Substitutions in an antibody Fv against bacterial cytidine deaminase

The starting design was an antibody Fv that sat across a group of surface loops on a bacterial cytidine deaminase, with both variable domains making contact. Nothing here was measured in a lab: structures and outcomes alike came from computation.

Target: MQQNEEIAMKLDQALVDAAIDLLEQRFPMAEGIAAALYTDDGQILTSVVFQPEWGGGGLCAETGAICEAVKLDKRITASVCVSRLSGDGPIMILTPCGICQERLFHWGESVEVATPTAQDARRWIAKTLGEVQPYYWAKAFKE

Starting Fv: VH: QVQLVQSGAEVKKPGASVKVSCKASGYTFTKHAIHWVRQAPGQGLEWMGYIKPKLGIAKYNEKFKGKATMTSDTSASTAYMELSSLRSDDTAVYYCARLDKDLNSLDYWGQGTTVTVSS VL: DIVMTQSPSTLSASVGDRVTITCKASQSIIQFLAWYQQKPGKAPKLLISDASILQSGVPSRFSGSGSGTEFTLTISSLQPDDFATYFCQQYLPLPFTFGQGTKLEIK

The predicted pose of the binder on its target:
């Protein structure tokens, strides 16, 4: 029930499950990386890593969904990245890399990202970009 | 109660083939991968690969590509591993084991199938 | 391939002793290490997952610890049923690999 509060899609298990489902569907027998992102109106956008044979051309798993959000003129509110090093190994939560953190910061430091727990890399804790980038340069321009 | 029951011991000559079965019970067969592990006499454990019964697709340790073929029959809740072109150094105990989908360890093992290759 | 090295290869101990077996990975496996017990003529039995999570039905005298590259299995008070061979196993990248084993013998 959304009432007098600002509707913001917060990171939850449904978003994590969407990333895991894509990973298992696209990379059922192999190493893979997948992402799932919420838009501000509750849509889930998903994408996978691009790792070309040639260096320099790789794209983080979040990139496709970020570009799709821009195409749809929607804001990102939460992001999850998951990885597996084999088709039957553990599916791990990955904190977004620096490049993806920079791209997500476009929508502000309140964007939530999944980080792995200290006890189990398969499990997640939500953090804001502000929490994962405590000394990020753009924070000097916030009020 | 989860149980994996393997086929009986086999004695083969070099060049022959053998097919080991692993019948599962006590759980939904298609929800867990079946891994195969061998143990040569006096040696440790060696991971050979796995099959995902829901997909019917196997993944092999490179060392055993071309040697082992892993299949499954979901209607019989049974996984199979066939070893081809047997050599004397293929003599070992072969285990099937179920992967725990939550913790990703091998939580239940078959009793093992001894394959002996001798002239 | 990740090489798993156990020490010692053989350990002699008496009932009631506290014993520790170590397992070293050639590169980080985070927490993704299992311990198995194997008795002669029997299949391995899972004792511990994720370096420290005790399997249901395994006596509480067994415990595991470690992360990254170094792991330990501890038996706090050795019982007659504990004389066996113990293997560690990593399950992070393929191929999954086992340590060479530690044989725990009666002194």
């Amino acid at each position: 029930m959304q009432q007098n509060e600002e509707i913001a899609m917060k990171l939850d298990q449904a978003l994590v499950d969407a990333a895991i489902d894509l990973l298992e569907q696209r990379f059922p027998m192999a190493e893979g990386i997948a992402a799932a992102l919420y838009t501000d109106d509750g849509q889930i956008l998903t994408s996978v890593v691009f790792q070309p044979e040639w260096g320099g051309g790789g794209l983080c798993a979040e990139t496709g969904a970020i570009c799709e959000a821009v195409k749809l003129d929607k804001r990102i509110t939460a992001s999850v990245c998951v990885s597996r090093l084999s088709g039957d190994g553990p599916i791990m939560i990955l904190t977004p890399c620096g490049i993806c953190q920079e791209r997500l910061f476009h929508w502000g430091e309140s964007v939530e990202v999944a980080t792995p727990t200290a006890q189990d890399a398969r499990r997640w804790i939500a953090k804001t970009l502000g929490e994962v980038q405590p000394y990020y340069w753009a924070k000097a321009f916030k009020e | 109660q989860v149980q994996l029951v393997q086929s009986g011991a086999e004695v083969k000559k070099p060049g022959a083939s053998v097919k080991v079965s692993c019948k599962a019970s006590g759980y939904t067969f298609t929800k867990h991968a079946i891994h195969w592990v061998r143990q040569a006499p006096g040696q440790g454990l060696e991971w050979m690969g796995y099959i995902k019964p829901k997909l019917g697709i196997a993944k092999y340790n490179e060392k055993f590509k071309g040697k082992a073929t892993m299949t499954s029959d979901t209607s019989a809740s049974t996984a199979y591993m066939e070893l081809s072109s047997l050599r004397s150094d293929d003599t070992a105990v072969y285990y099937c084991a179920r992967l725990d989908k939550d913790l990703n360890s091998l939580d239940y093992w078959g009793q093992g199938t001894t394959v002996t290759v001798s002239s | 391939d990740i090489v798993m090295t156990q020490s010692p290869s053989t350990l002699s101990a008496s009932v009631g002793d506290r014993v520790t077996i170590t397992c070293k990975a050639s590169q980080s496996i985070i927490q993704f290490l299992a311990w198995y017990q194997q008795k002669p003529g029997k299949a391995p039995k899972l004792l511990i997952s994720d370096a420290s999570i005790l399997q249901s039905g395994v006596p509480s005298r067994f415990s595991g610890s470690g992360s990254g590259t170094e792991f330990t299995l501890t038996i706090s008070s050795l019982q007659p049923d504990d004389f066996a061979t113990y293997f560690c196993q990593q399950y992070l990248p393929l191929p999954f690999t086992f340590g060479q084993g530690t044989k725990l013998e009666i002194k």

Binder residues carry H: for the heavy chain or L: for the light, and residues without a prefix belong to the target. Numbering runs sequentially along each chain, not by an antibody scheme.

The heavy chain surrounded the target's Asp88 with H:His35, H:Tyr50, H:Lys52 and H:Leu99, while CDR-H2 also covered Pro28 and Met29. The light chain lay against a largely nonpolar patch made of Leu85, Pro90, Met92 and Ala121. Both chains met at Arg122, which hydrogen-bonded to CDR-H3 and formed a salt bridge with L:Asp50.

Round 1 tried L:P93M in CDR-L3, where the proline only grazed Leu85. The variant was predicted to bind more tightly and became the current lead. The methionine itself just brushed Leu85 and Ser86, but the L:Leu94 backbone gained a hydrogen bond to Ser86, and H:Lys59 gained one to the Met29 backbone. H:Lys52 and H:Leu55 gave up some contacts. Proline restricts the backbone, so replacing it may have let the loop settle against Ser86.

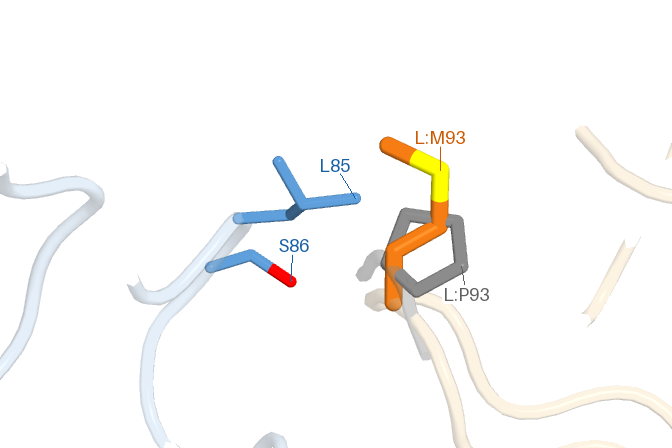
L:P93M beside Leu85 and Ser86, with the old side chain in gray, the new one in orange and target residues in blue. Only one of the repeated predictions is pictured each time, with dashes for its possible hydrogen bonds; the description keeps to bonds found in a majority of the models.

Round 2 made L:L94F next door, replacing a leucine that rested on Ser86 and bonded to it through the backbone. Predicted binding was about the same, so the leucine stayed. The ring reached across Ser86, Gly87 and Asp88, but the backbone hydrogen bond disappeared, and contacts shifted elsewhere. Wider coverage and lost bonding probably cancelled out.

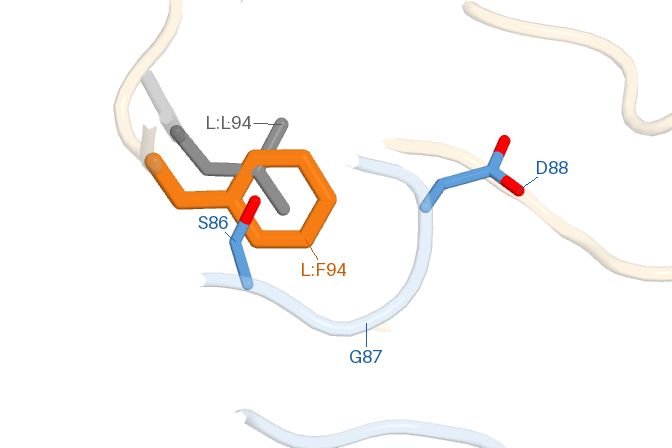
L:L94F with Ser86, Gly87 and Asp88.

In round 3 the substitution was H:L103S, at a CDR-H3 residue that held Arg122 only through its backbone. The modelled interface improved, and the serine was carried forward. It made the same hydrogen bond and nothing new, so the contacts did not explain the gain.

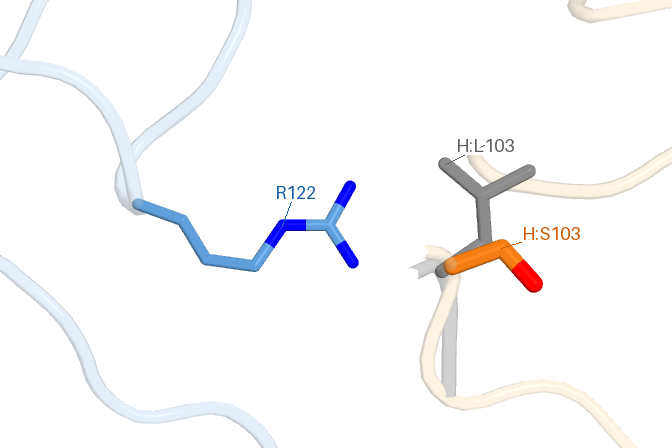
H:L103S next to Arg122.

Round 4 tested H:N104L. The asparagine lay against Pro90 and hydrogen-bonded to Arg122. The modelled interface deteriorated sharply, and the substitution was dropped. The Fv could no longer be placed reliably on the target. Leucine is close to asparagine in size but has no polar group, which suggested that the amide mattered.

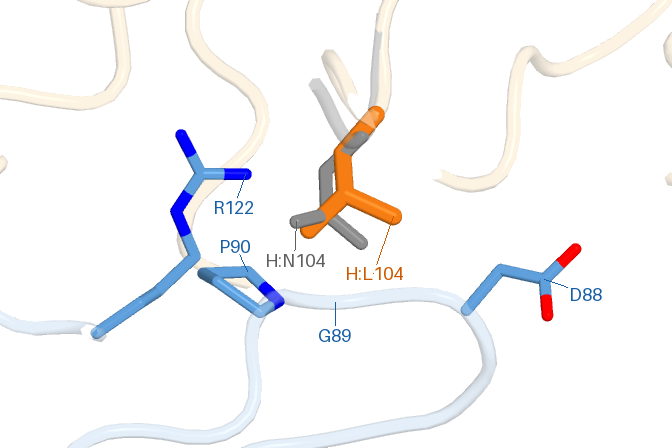
H:N104L among Asp88, Gly89, Pro90 and Arg122.

Round 5 moved to CDR-H2 with H:I57W, where the isoleucine leaned on Met29. The modelled interface was essentially unchanged, and the current lead stood. Tryptophan covered Pro28 as well as Met29, but extra nonpolar contact here apparently counted for little.

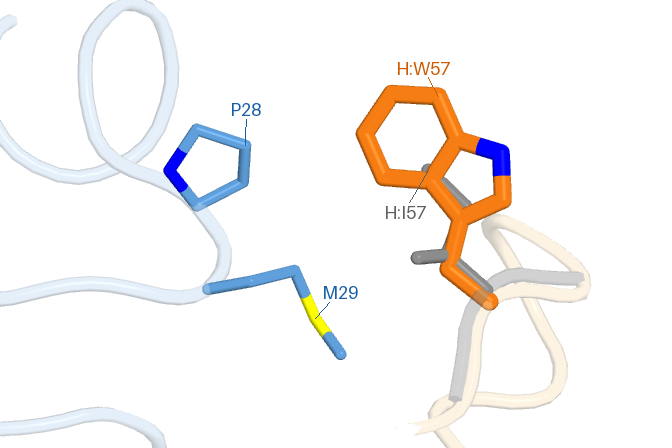
H:I57W beside Pro28 and Met29.

Round 6 introduced L:L92S at a CDR-L3 leucine nestled against Leu85 and Met92. This variant was predicted to bind far more weakly and was set aside. It gave no trustworthy arrangement to inspect, but a short, polar serine would be expected to cover those hydrophobic side chains poorly.

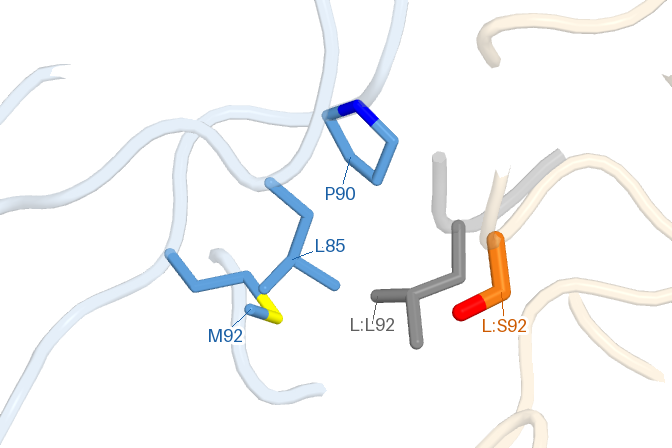
L:L92S with Leu85, Pro90 and Met92.

Round 7 tried L:F32T in CDR-L1, where the phenylalanine ring spanned Pro90, Met92, Ala121 and Arg122. Predicted binding fell steeply, and phenylalanine was retained. The placement of the Fv was again uncertain. A small, branched threonine probably could not bridge the surface that the ring had covered.

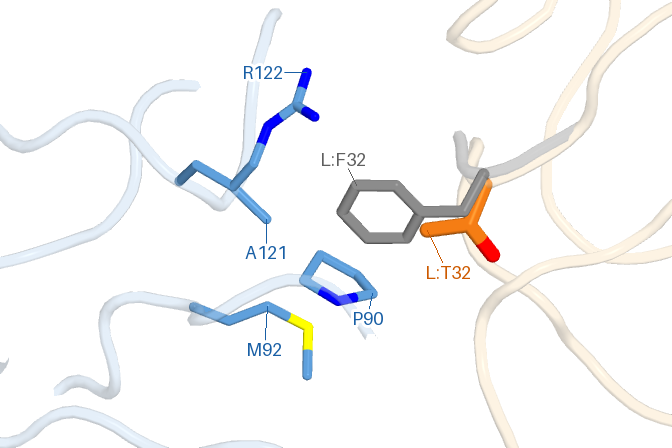
L:F32T laid onto the earlier design's pose, with Pro90, Met92, Ala121 and Arg122.

Round 8 made H:N104R, replacing the asparagine that touched Pro90 and Arg122. The modelled interface deteriorated badly, so the current lead was kept. With no dependable pose, the reason could only be inferred: arginine is much longer and would bring positive charge close to Arg122.

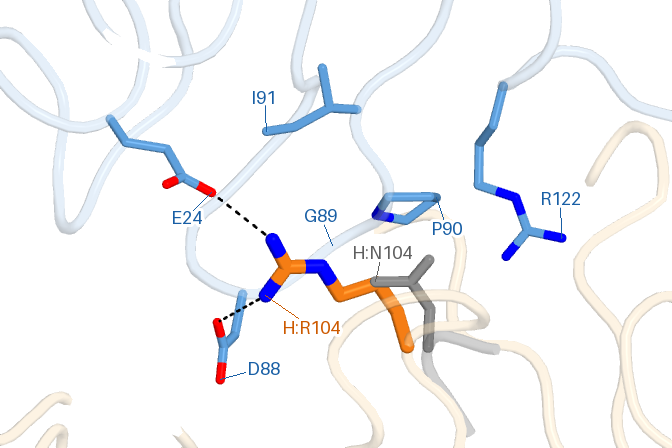
H:N104R with Glu24, Asp88, Gly89, Pro90, Ile91 and Arg122.

Round 9 tested H:N104H at the same contact with Pro90 and Arg122. The variant was predicted to bind more weakly and was not kept, though the loss was smaller than with leucine or arginine. Histidine stayed on Pro90 and hydrogen-bonded to the Gly89 backbone instead of Arg122. Among other shifts, L:Leu94 lost its bond to Ser86. Taken together, the replacements suggested that this position needed a compact, neutral side chain placed to accept a hydrogen bond from Arg122.

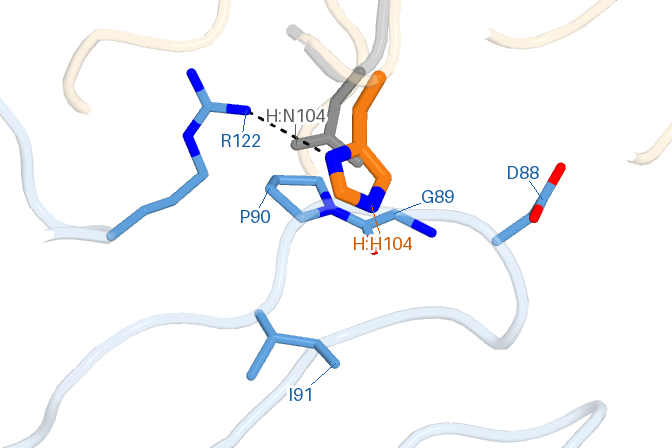
H:N104H with Asp88, Gly89, Pro90, Ile91 and Arg122.

Round 10 turned to CDR-H1 with H:A33N, where the alanine scarcely reached Asp88. The modelled interface improved greatly, and this variant became the current lead. The asparagine pressed against Asp88 and hydrogen-bonded to it. Meanwhile H:Lys52 lost its salt bridge to Asp88 and its bond to the Pro28 backbone, but also no longer sat near the like charge of Arg84. A well-placed donor for the carboxylate was the likely benefit, perhaps helped by the relief of that repulsion.

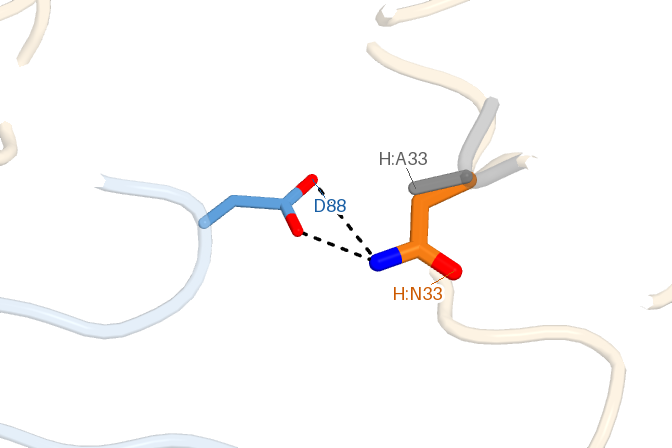
H:A33N facing Asp88.

Round 11 introduced L:Y91W at a CDR-L3 tyrosine that lightly touched Gly89 and Pro90. The result was predicted to bind much more weakly, and the tyrosine stayed. Tryptophan made only glancing contact with Asp88, Gly89 and Pro90. Both H:Ser103 and H:Asn104 lost their hydrogen bonds to Arg122, which bonded to the H:Asp102 backbone instead, while H:Asn104 switched to the Asp88 backbone. The larger ring seemed to have disturbed CDR-H3 across the interface.

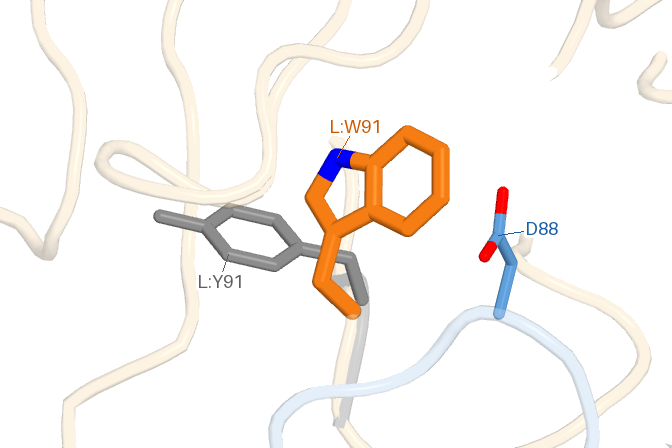
L:Y91W near Asp88.

In round 12, H:H35K replaced a CDR-H1 histidine that lay against Asp88 and hydrogen-bonded to it. The modelled interface deteriorated severely, and the substitution was discarded. Lysine did form a salt bridge with Asp88, but it lacked the ring's packing, and both the H:Ser103 bond to Arg122 and the L:Met93 contact with Leu85 were lost. A flexible opposite charge was apparently a poor exchange for a rigid donor that fitted.

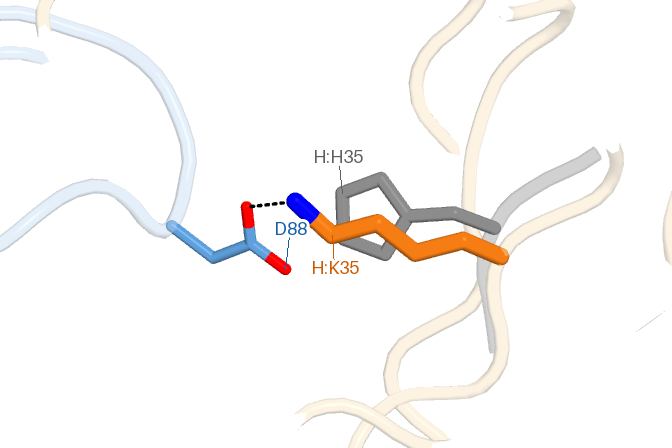
H:H35K beside Asp88.

Round 13 tried H:I57E on the isoleucine resting against Met29. Predicted binding held about level, and the current lead remained. Glutamate hardly reached Met29. Since neither more contact from tryptophan nor less from glutamate made a clear difference, this position probably contributed little.

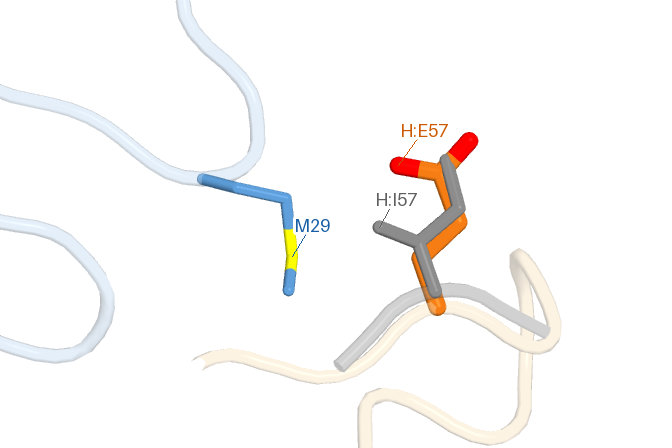
H:I57E next to Met29.

Round 14 made L:F32M, exchanging the ring that covered Pro90, Met92, Ala121 and Arg122. The variant was predicted to bind far more weakly and was dropped. Methionine kept Pro90 and Met92 but missed Ala121 and Arg122, and neighbouring L:Gln31 lost its packing against Asp120 and its bond to the Ala121 backbone. New contacts elsewhere, including a salt bridge from H:Lys52 to Glu24, did not compensate. Alongside the threonine result, this pointed to a need for a broad, flat ring, beyond simple hydrophobicity.

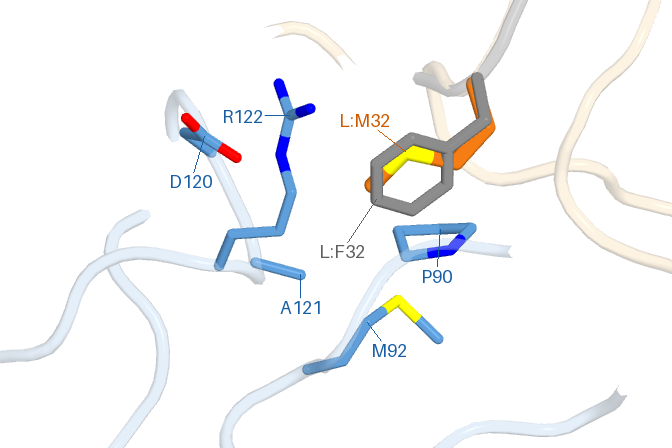
L:F32M with Pro90, Met92, Asp120, Ala121 and Arg122.

Round 15 tested H:S103E, where the serine bonded to Arg122 through its backbone. The modelled interface showed no clear change, so serine was kept. Glutamate preserved that bond but formed no salt bridge with the arginine. Serine and glutamate performing alike, with leucine behind serine, hinted that a polar side chain was preferred here.

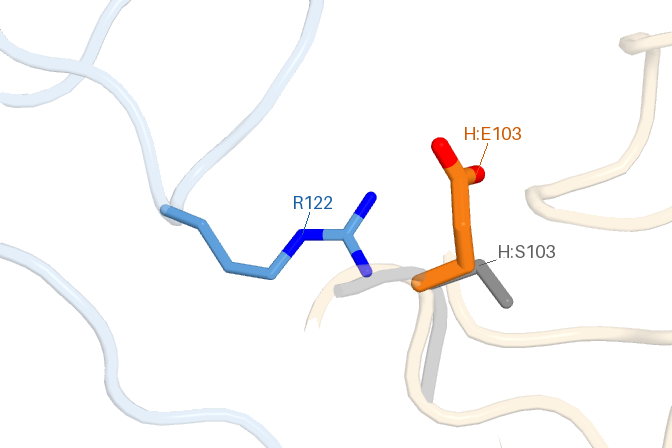
H:S103E beside Arg122.

The best design overall was the one from round 10, which combined L:P93M, H:L103S and H:A33N. It was predicted to bind far more tightly than the start, and its interface was modelled with confidence.

Final Fv: VH: QVQLVQSGAEVKKPGASVKVSCKASGYTFTKHNIHWVRQAPGQGLEWMGYIKPKLGIAKYNEKFKGKATMTSDTSASTAYMELSSLRSDDTAVYYCARLDKDSNSLDYWGQGTTVTVSS VL: DIVMTQSPSTLSASVGDRVTITCKASQSIIQFLAWYQQKPGKAPKLLISDASILQSGVPSRFSGSGSGTEFTLTISSLQPDDFATYFCQQYLMLPFTFGQGTKLEIK

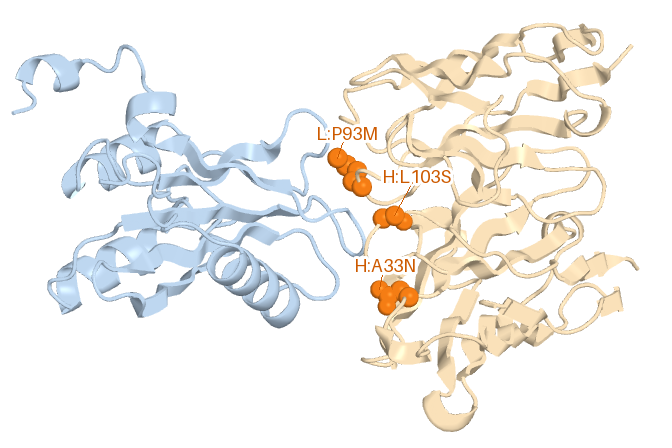
The final complex, with the target in pale blue, the Fv in pale orange and the side chains from L:P93M, H:L103S and H:A33N as orange spheres.

For this target, the predictions favored surrounding Asp88 with compact hydrogen-bond donors, H:Asn33 and H:His35, backed by the ring of H:Tyr50. They favored an aromatic face at L:Phe32 over Pro90, Met92, Ala121 and Arg122, and a hydrophobic side chain at L:Leu92 against Leu85 and Met92. Arg122 was best held by the amide of H:Asn104 and the backbone of H:Ser103, with L:Asp50 supplying a salt bridge. Methionine was preferred to proline at L:93, and a polar residue to leucine at H:103, while H:57 and L:94 tolerated the replacements tried.

The predictions argued against shrinking L:Leu92 to a polar residue, removing the ring of L:Phe32, enlarging L:Tyr91 or replacing H:Asn104. They also discouraged trading a well-fitted hydrogen bond for a salt bridge just because the charges matched, as with lysine at H:35.